Designing a minibinder for a thiamine phosphate synthase/TenI protein

The target is a thiamine phosphate synthase/TenI domain-containing protein from Alphaproteobacteria.

Target sequence, possibly a single domain: MKDLTLGVTCHGSRHLAMQAGEDGADYVAFGAFYPTTTKVPPEMADIETLRWWAQVMEVPCVAIGGITAENCTPLVQAGADFLAVVGAVWNHPGGPAAGVRAMIKAMETA

Starting binder: RPDRLTFLRIRADDDAPAAASIVVGPGLSVESVEVESDPEDGTLTILVGLRAPRERLERIARLQRAMLGGSPRSRVEVELLDDNELRYERERR

Nothing here is measured in a laboratory; every structure and every effect on binding is a model's prediction.

1. The binder's L63, in its first helix, rests against the target's Y27 and F82. Does the replacement L63I make the binder less sticky? No, it is predicted to be about equally sticky, and the starting design remains the running best. Isoleucine reaches both aromatic rings, which suggests that this patch accepts either hydrophobic shape.

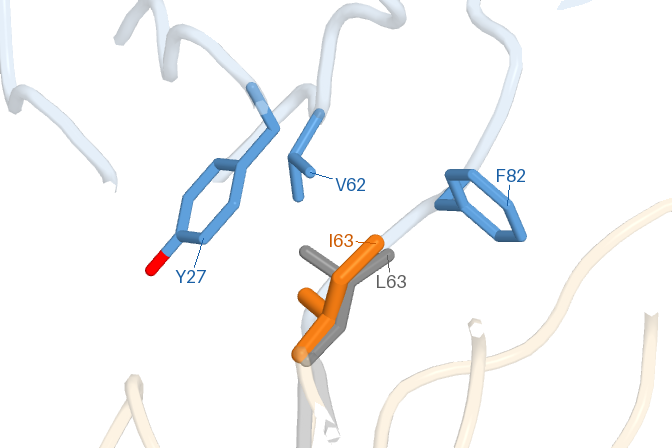
L63I, with the old side chain in gray, the new one in orange and the target's Y27, V62 and F82 in blue. The close-ups each come from a single predicted structure, whose polar contacts are dashed; only those that persist from model to model count as bonds in the text.

2. In a binder loop, L28 grazes the target's E108 and V30 meets its I104, while the binder's L63 covers target Y27 and F82. How does a variant with L28M, V30P and L63M compare with the running best? It is predicted to bind more tightly and becomes the running best. M28 reaches target F82, M63 keeps both rings, and P30 has no stable partner. Extra burial of F82 by flexible methionine may help, but no single replacement can take the credit.

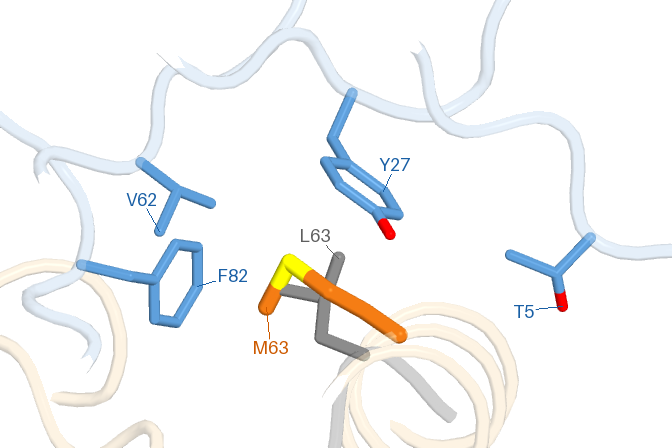
L63M beside the target's Y27, V62 and F82.

3. In the binder's second strand, I22 pairs its backbone with target V85 and touches target V89, and V23 meets the target's F82 and A84. In the third strand, E36 skims target A97. So if I introduce I22R, V23I and E36L, does binding go down? Yes, predicted binding drops sharply, and the variant is discarded. The model cannot place it reliably on the target. Burying a charged arginine among hydrophobic residues is one plausible cause.

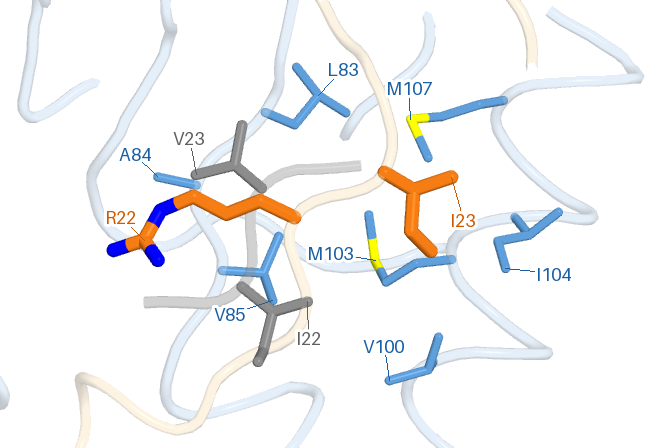
I22R and V23I, laid onto the earlier design's pose, near the target's L83, A84, V85 and V100.

4. The binder's loop residue P26 lies against target V76 and D81, and its M63 against target Y27 and F82. With P26R and M63I, does the binder become less sticky? No, the model finds it stickier, and both replacements are carried forward. The binder shifts, and R26 hydrogen-bonds to the backbone of the target's V76 and A80 while pairing its own backbone with target D81. I63 keeps both rings. The new bonds probably anchor the loop, although P26R is not tested alone.

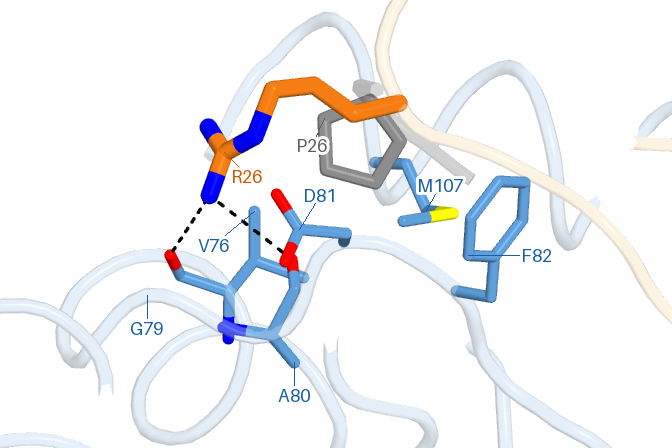
P26R beside the target's V76, A80 and D81.

5. The binder's loop residue A20 touches target W90 and forms a backbone hydrogen bond with it; neighboring S21 only brushes the target's A84, V85 and V86. How do A20S and S21I affect binding? The variant is predicted to bind more weakly and is set aside. The binder moves, both new residues make only glancing contacts, and its I22 loses the target's V85, V89 and W90. The pair seems to disturb the start of the paired strand.

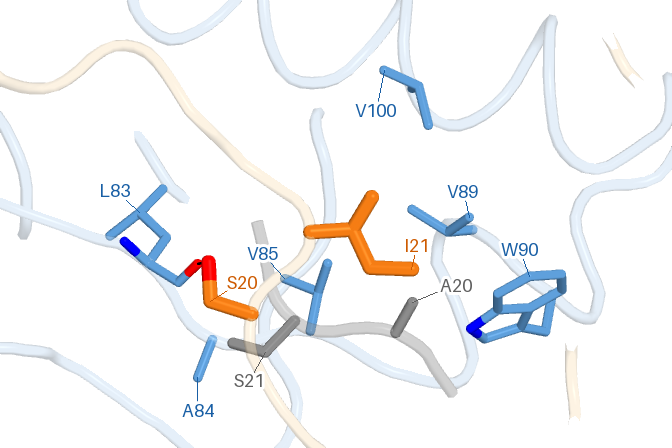
S21I and A20S near the target's V85, V89 and W90, with the old binder laid onto the new pose.

6. The binder's I22 holds target V85, V89 and W90, its strand residue G25 skims target D81, F82 and M107, and its R26 bonds to target V76, A80 and D81. If I introduce I22F, G25N and R26Y, does binding fall? Yes, it falls in the model, so the running best stays. The binder shifts, and although Y26 leans on target D81 and F82, the backbone bonds to target L83 and V85 disappear. Larger side chains may keep the strand too far away to pair.

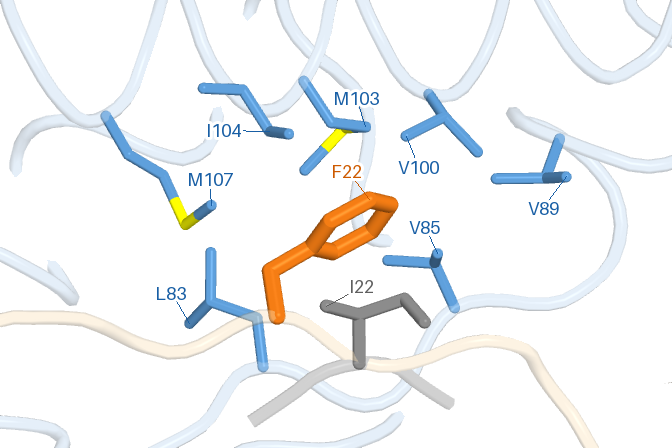
I22F near the target's L83, V85 and V89, with the old binder laid onto the new pose.

7. The binder's R26 bonds to target V76, A80 and D81, and L44, in its fourth strand, touches target W90. Do R26Y and L44Y make it less sticky? Yes, far less sticky by prediction, and neither is kept. Y26 retains only the backbone bond to target D81, and Y44 finds no lasting contact. Tyrosine apparently substitutes poorly for arginine's hydrogen-bond donors, for leucine's compact shape, or for both.

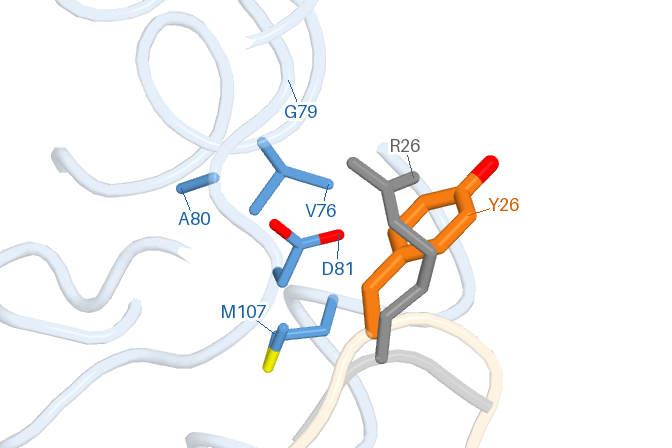
R26Y beside the target's V76, A80 and D81.

8. The binder's I22 and V24 pair with target V85 and L83, with I22 also meeting target V89 and W90, and V24 meeting target M103, I104 and M107. How does a variant with I22A and V24R bind? Much more weakly than the running best, the model predicts, and it is dropped. The binder is displaced, leaving A22 against target I104 and R24 against target V76. Shrinking one hydrophobic anchor and charging the other probably spoils the fit to this nonpolar surface.

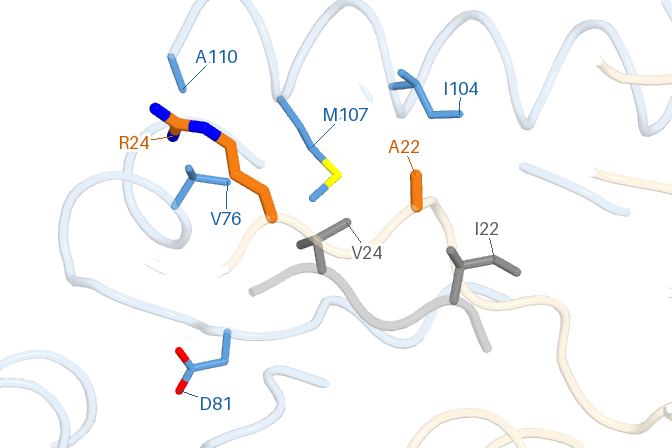
V24R and I22A near the target's V76, I104 and M107, with the old binder laid onto the new pose.

9. In the binder's first helix, I60 touches target F82, and I63 touches target Y27 and F82. So if I introduce I60L and I63S, does binding go down? Yes, predicted binding drops steeply, and the running best is unchanged. No dependable arrangement of the complex emerges. Small, polar serine would cover the rings less well than leucine, methionine or isoleucine, but I60L may contribute too.

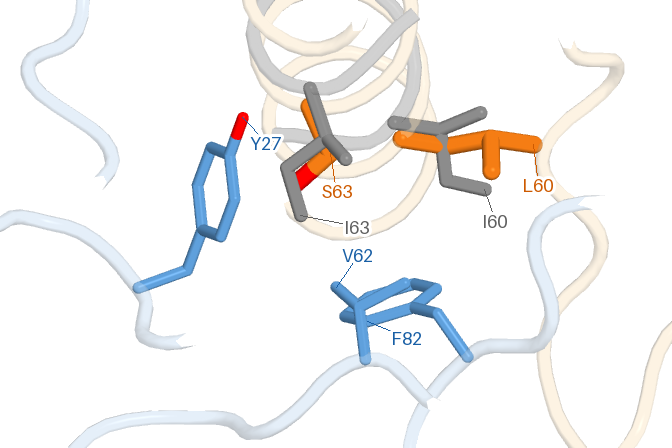
I63S and I60L with the target's Y27, V62 and F82.

10. The binder's R26 bonds to target V76, A80 and D81, and its helix residue A66 sits against target Y27. Is it less sticky with R26L and A66F? Yes, it is computed to be far less sticky, and both are left behind. L26 keeps only the bond to target D81 while touching target F82, and F66 adds target T5. The binder shifts and loses its pairing with target V85. Leucine's side chain cannot donate hydrogen bonds, and phenylalanine may crowd the helix; either could unseat the binder.

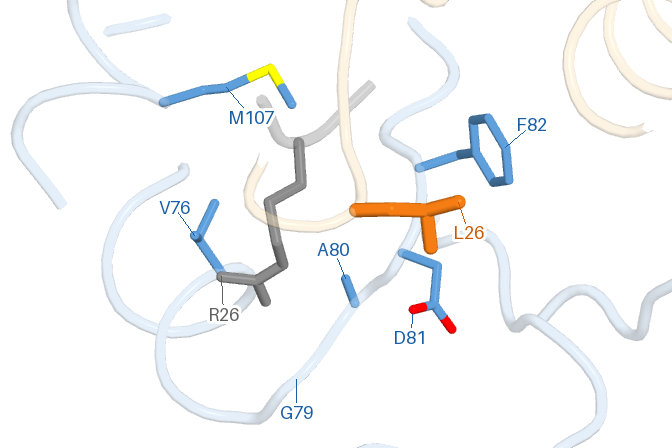
R26L beside the target's V76, A80, D81 and F82.

11. The binder's loop residue A18 grazes target V86 and W90. Its helix residue R59 forms a salt bridge and a hydrogen bond with target D26 and touches target P60. How does the variant with A18P and R59E compare? It is predicted to bind more tightly and becomes the running best. The binder's P18 and A12 now meet target W90, and its E59 and R56 meet target F82, while salt bridges to target D26 vanish. Proline may steady the loop against the tryptophan, but the two replacements' effects cannot be separated.

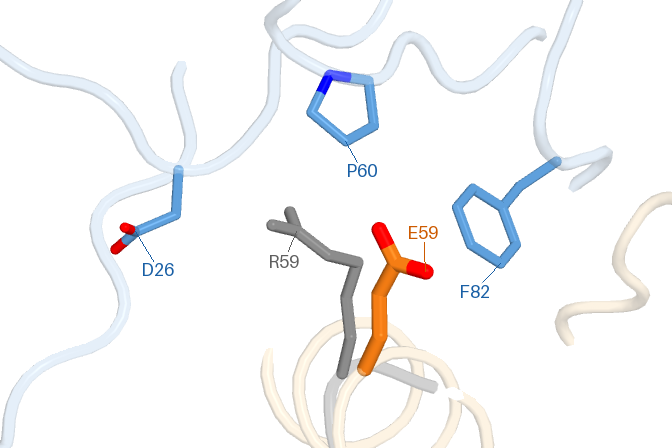
R59E beside the target's D26, P60 and F82.

12. The binder's loop residue S21 lightly brushes target A84, V85 and V86. If I introduce S21P, does binding go down? No, it holds about steady in the prediction, and the running best keeps serine. Proline settles against target V86, a contact that apparently adds little.

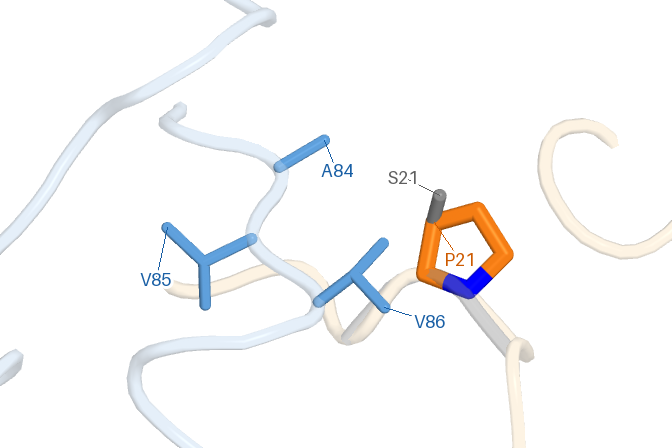
S21P beside the target's A84, V85 and V86.

13. S32, in the binder's third strand, has no consistent contact with the target. Does S32M make the binder less sticky? No, it is expected to be about as sticky, and the replacement is not adopted. Methionine finds no regular partner either, so its added hydrophobic surface probably goes unused.

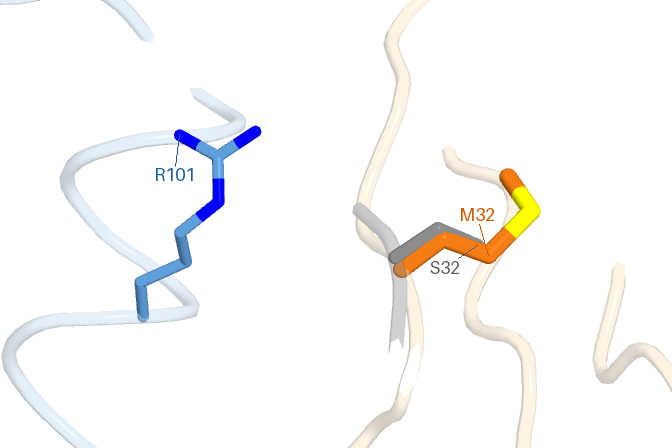
S32M near the target's R101.

14. The binder's A20 forms a backbone hydrogen bond with target W90. How does A20S alone compare with the running best? It binds more tightly in the model and is carried forward. Serine makes the same bond, so the contacts do not explain the gain. The result points toward S21I as the problem in step 5, though the surrounding design has since changed.

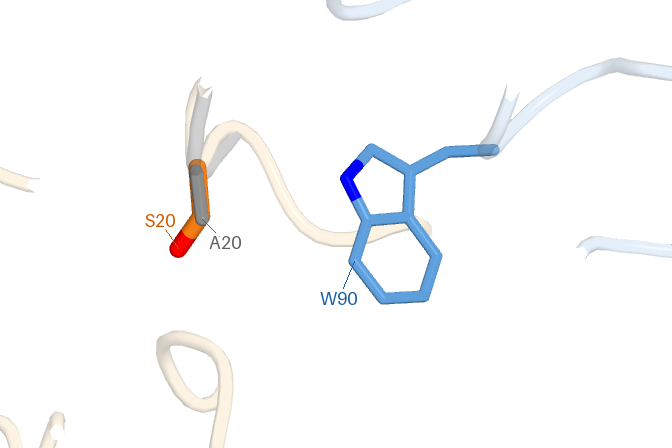
A20S beside the target's W90.

15. The binder's loop residue P17 skims target W90 and N91, and its helix residue I60 now only grazes target F82. So if I introduce P17A and I60L, does binding go down? Yes, predicted binding falls a long way, and neither is kept. A17 touches target W90 and bonds to it through the backbone, and L60 meets target F82, but the binder's A12 and P18 lose that tryptophan. Proline may matter more for shaping the loop than for its own contacts.

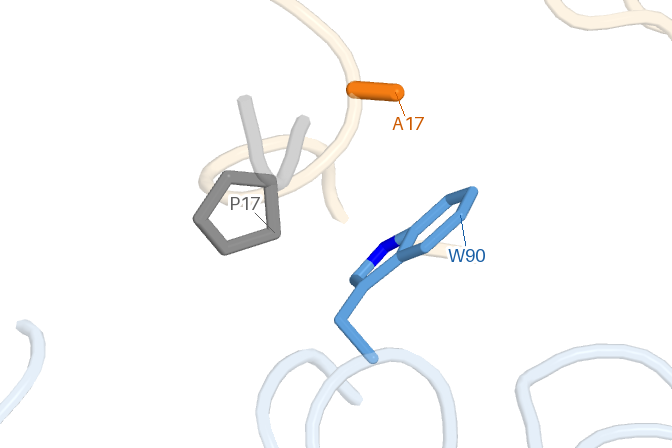
P17A beside the target's W90, with the old binder laid onto the new pose.

16. The binder makes only faint contacts from P17 to target W90 and N91, from G25 to target D81, F82 and M107, and from helix residue R62 to target T5. Do P17L, G25I and R62Q leave it less sticky? Yes, far less sticky in the model, so the running best stands. L17 bonds to target W90, I25 meets target F82, and Q62 stays peripheral. However, binder A12 loses target W90, and binder R26 loses its bond to target A80. Replacing proline and glycine may distort the backbone that positions these neighbors.

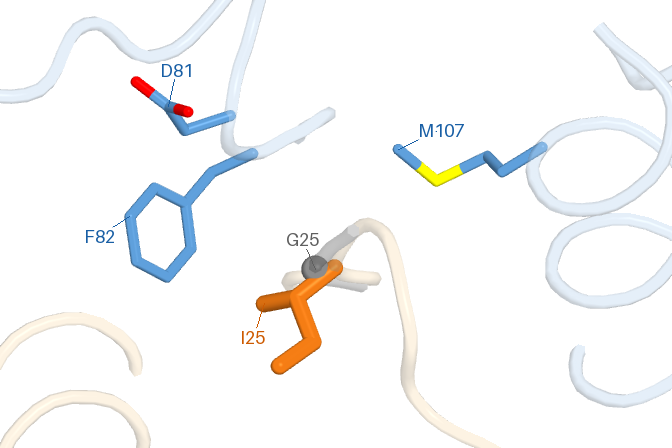
G25I beside the target's D81, F82 and M107.

17. The binder's P17 lies at the edge of target W90 and N91, while D83, in its second helix, has no lasting target contact. How does a variant with P17A and D83E bind? It is predicted to bind more weakly and is set aside. A17 again gains target W90 while binder A12 and P18 lose it, and E83 remains uninvolved. This supports a structural role for P17 and hints that I60L adds to the larger loss in step 15.

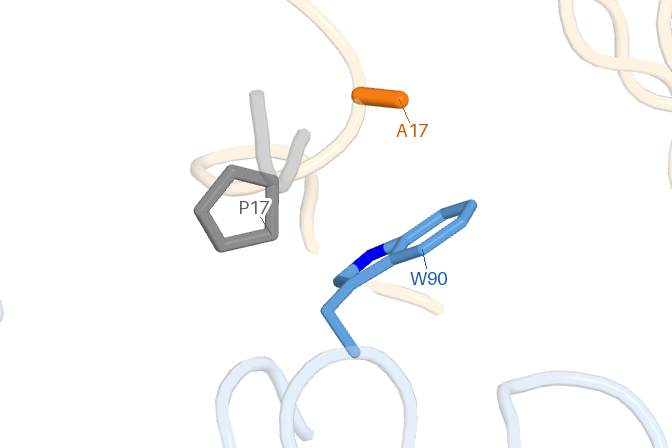
P17A near the target's W90, with the old binder laid onto the new pose.

18. R56, in the binder's first helix, lies against target F82, and the binder's loop residue G69 has no stable target partner. If I introduce R56A and G69A, does binding go down? Yes, computed binding drops sharply, and both are discarded. Neither alanine holds the target, although binder I60 regains target F82. Losing arginine's long side chain beside the ring may be costly, as may restricting a flexible glycine.

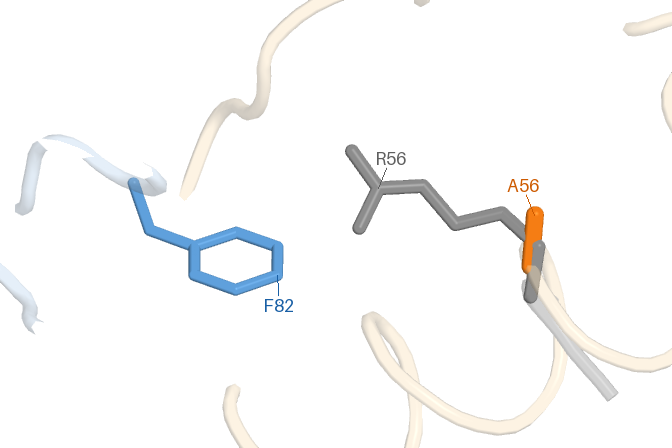
R56A beside the target's F82.

The overall best design comes from step 14. It carries A18P, A20S, P26R, L28M, V30P, R59E and L63I, and is predicted to bind far better than the start, with a confidently modelled interface.

Final binder: RPDRLTFLRIRADDDAPPASSIVVGRGMSPESVEVESDPEDGTLTILVGLRAPRERLEEIARIQRAMLGGSPRSRVEVELLDDNELRYERERR

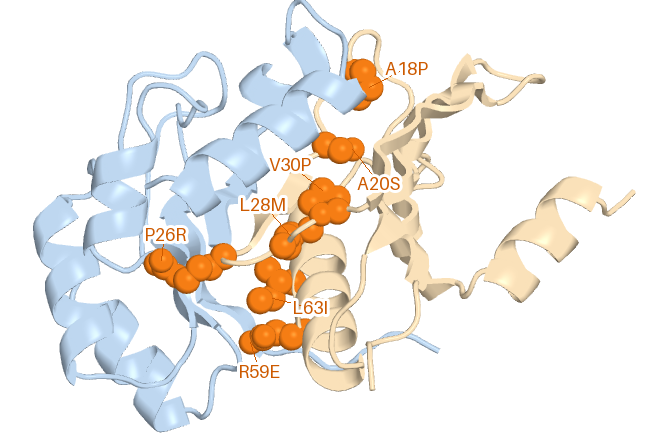
The final complex, with the target in pale blue, the binder in pale orange and the side chains that differ from the start as orange spheres.

The predictions favor a binder strand that pairs with the target's L83 and V85, with branched hydrophobic side chains at binder positions 22 and 24 facing the target's V89, W90, M103, I104 and M107. At its end they favor arginine at binder position 26, which bonds to the backbone of target V76 and A80. The binder's M28, P30, V33 and V35 extend the nonpolar cover along the target helix from P96 to I104.

Aromatic patches carry much of the rest. The target's W90 is best surrounded by the binder's L44, I46 and a loop bearing P17, P18 and S20. The target's Y27 and F82 suit a binder helix with a hydrophobic residue at 63, a small one at 66, and long side chains at 56 and 59.

The predictions disfavor charge or a marked change of size at binder positions 22 and 24, added bulk at 25, 44 or 66, leucine at 60, serine at 63, and the loss of P17, R26 or the R56 and G69 pair. These warnings come from combined replacements, so each is an inference. Across the steps, a new contact seldom improves predicted binding when it costs the strand pairing or the loop's hold on the target's W90.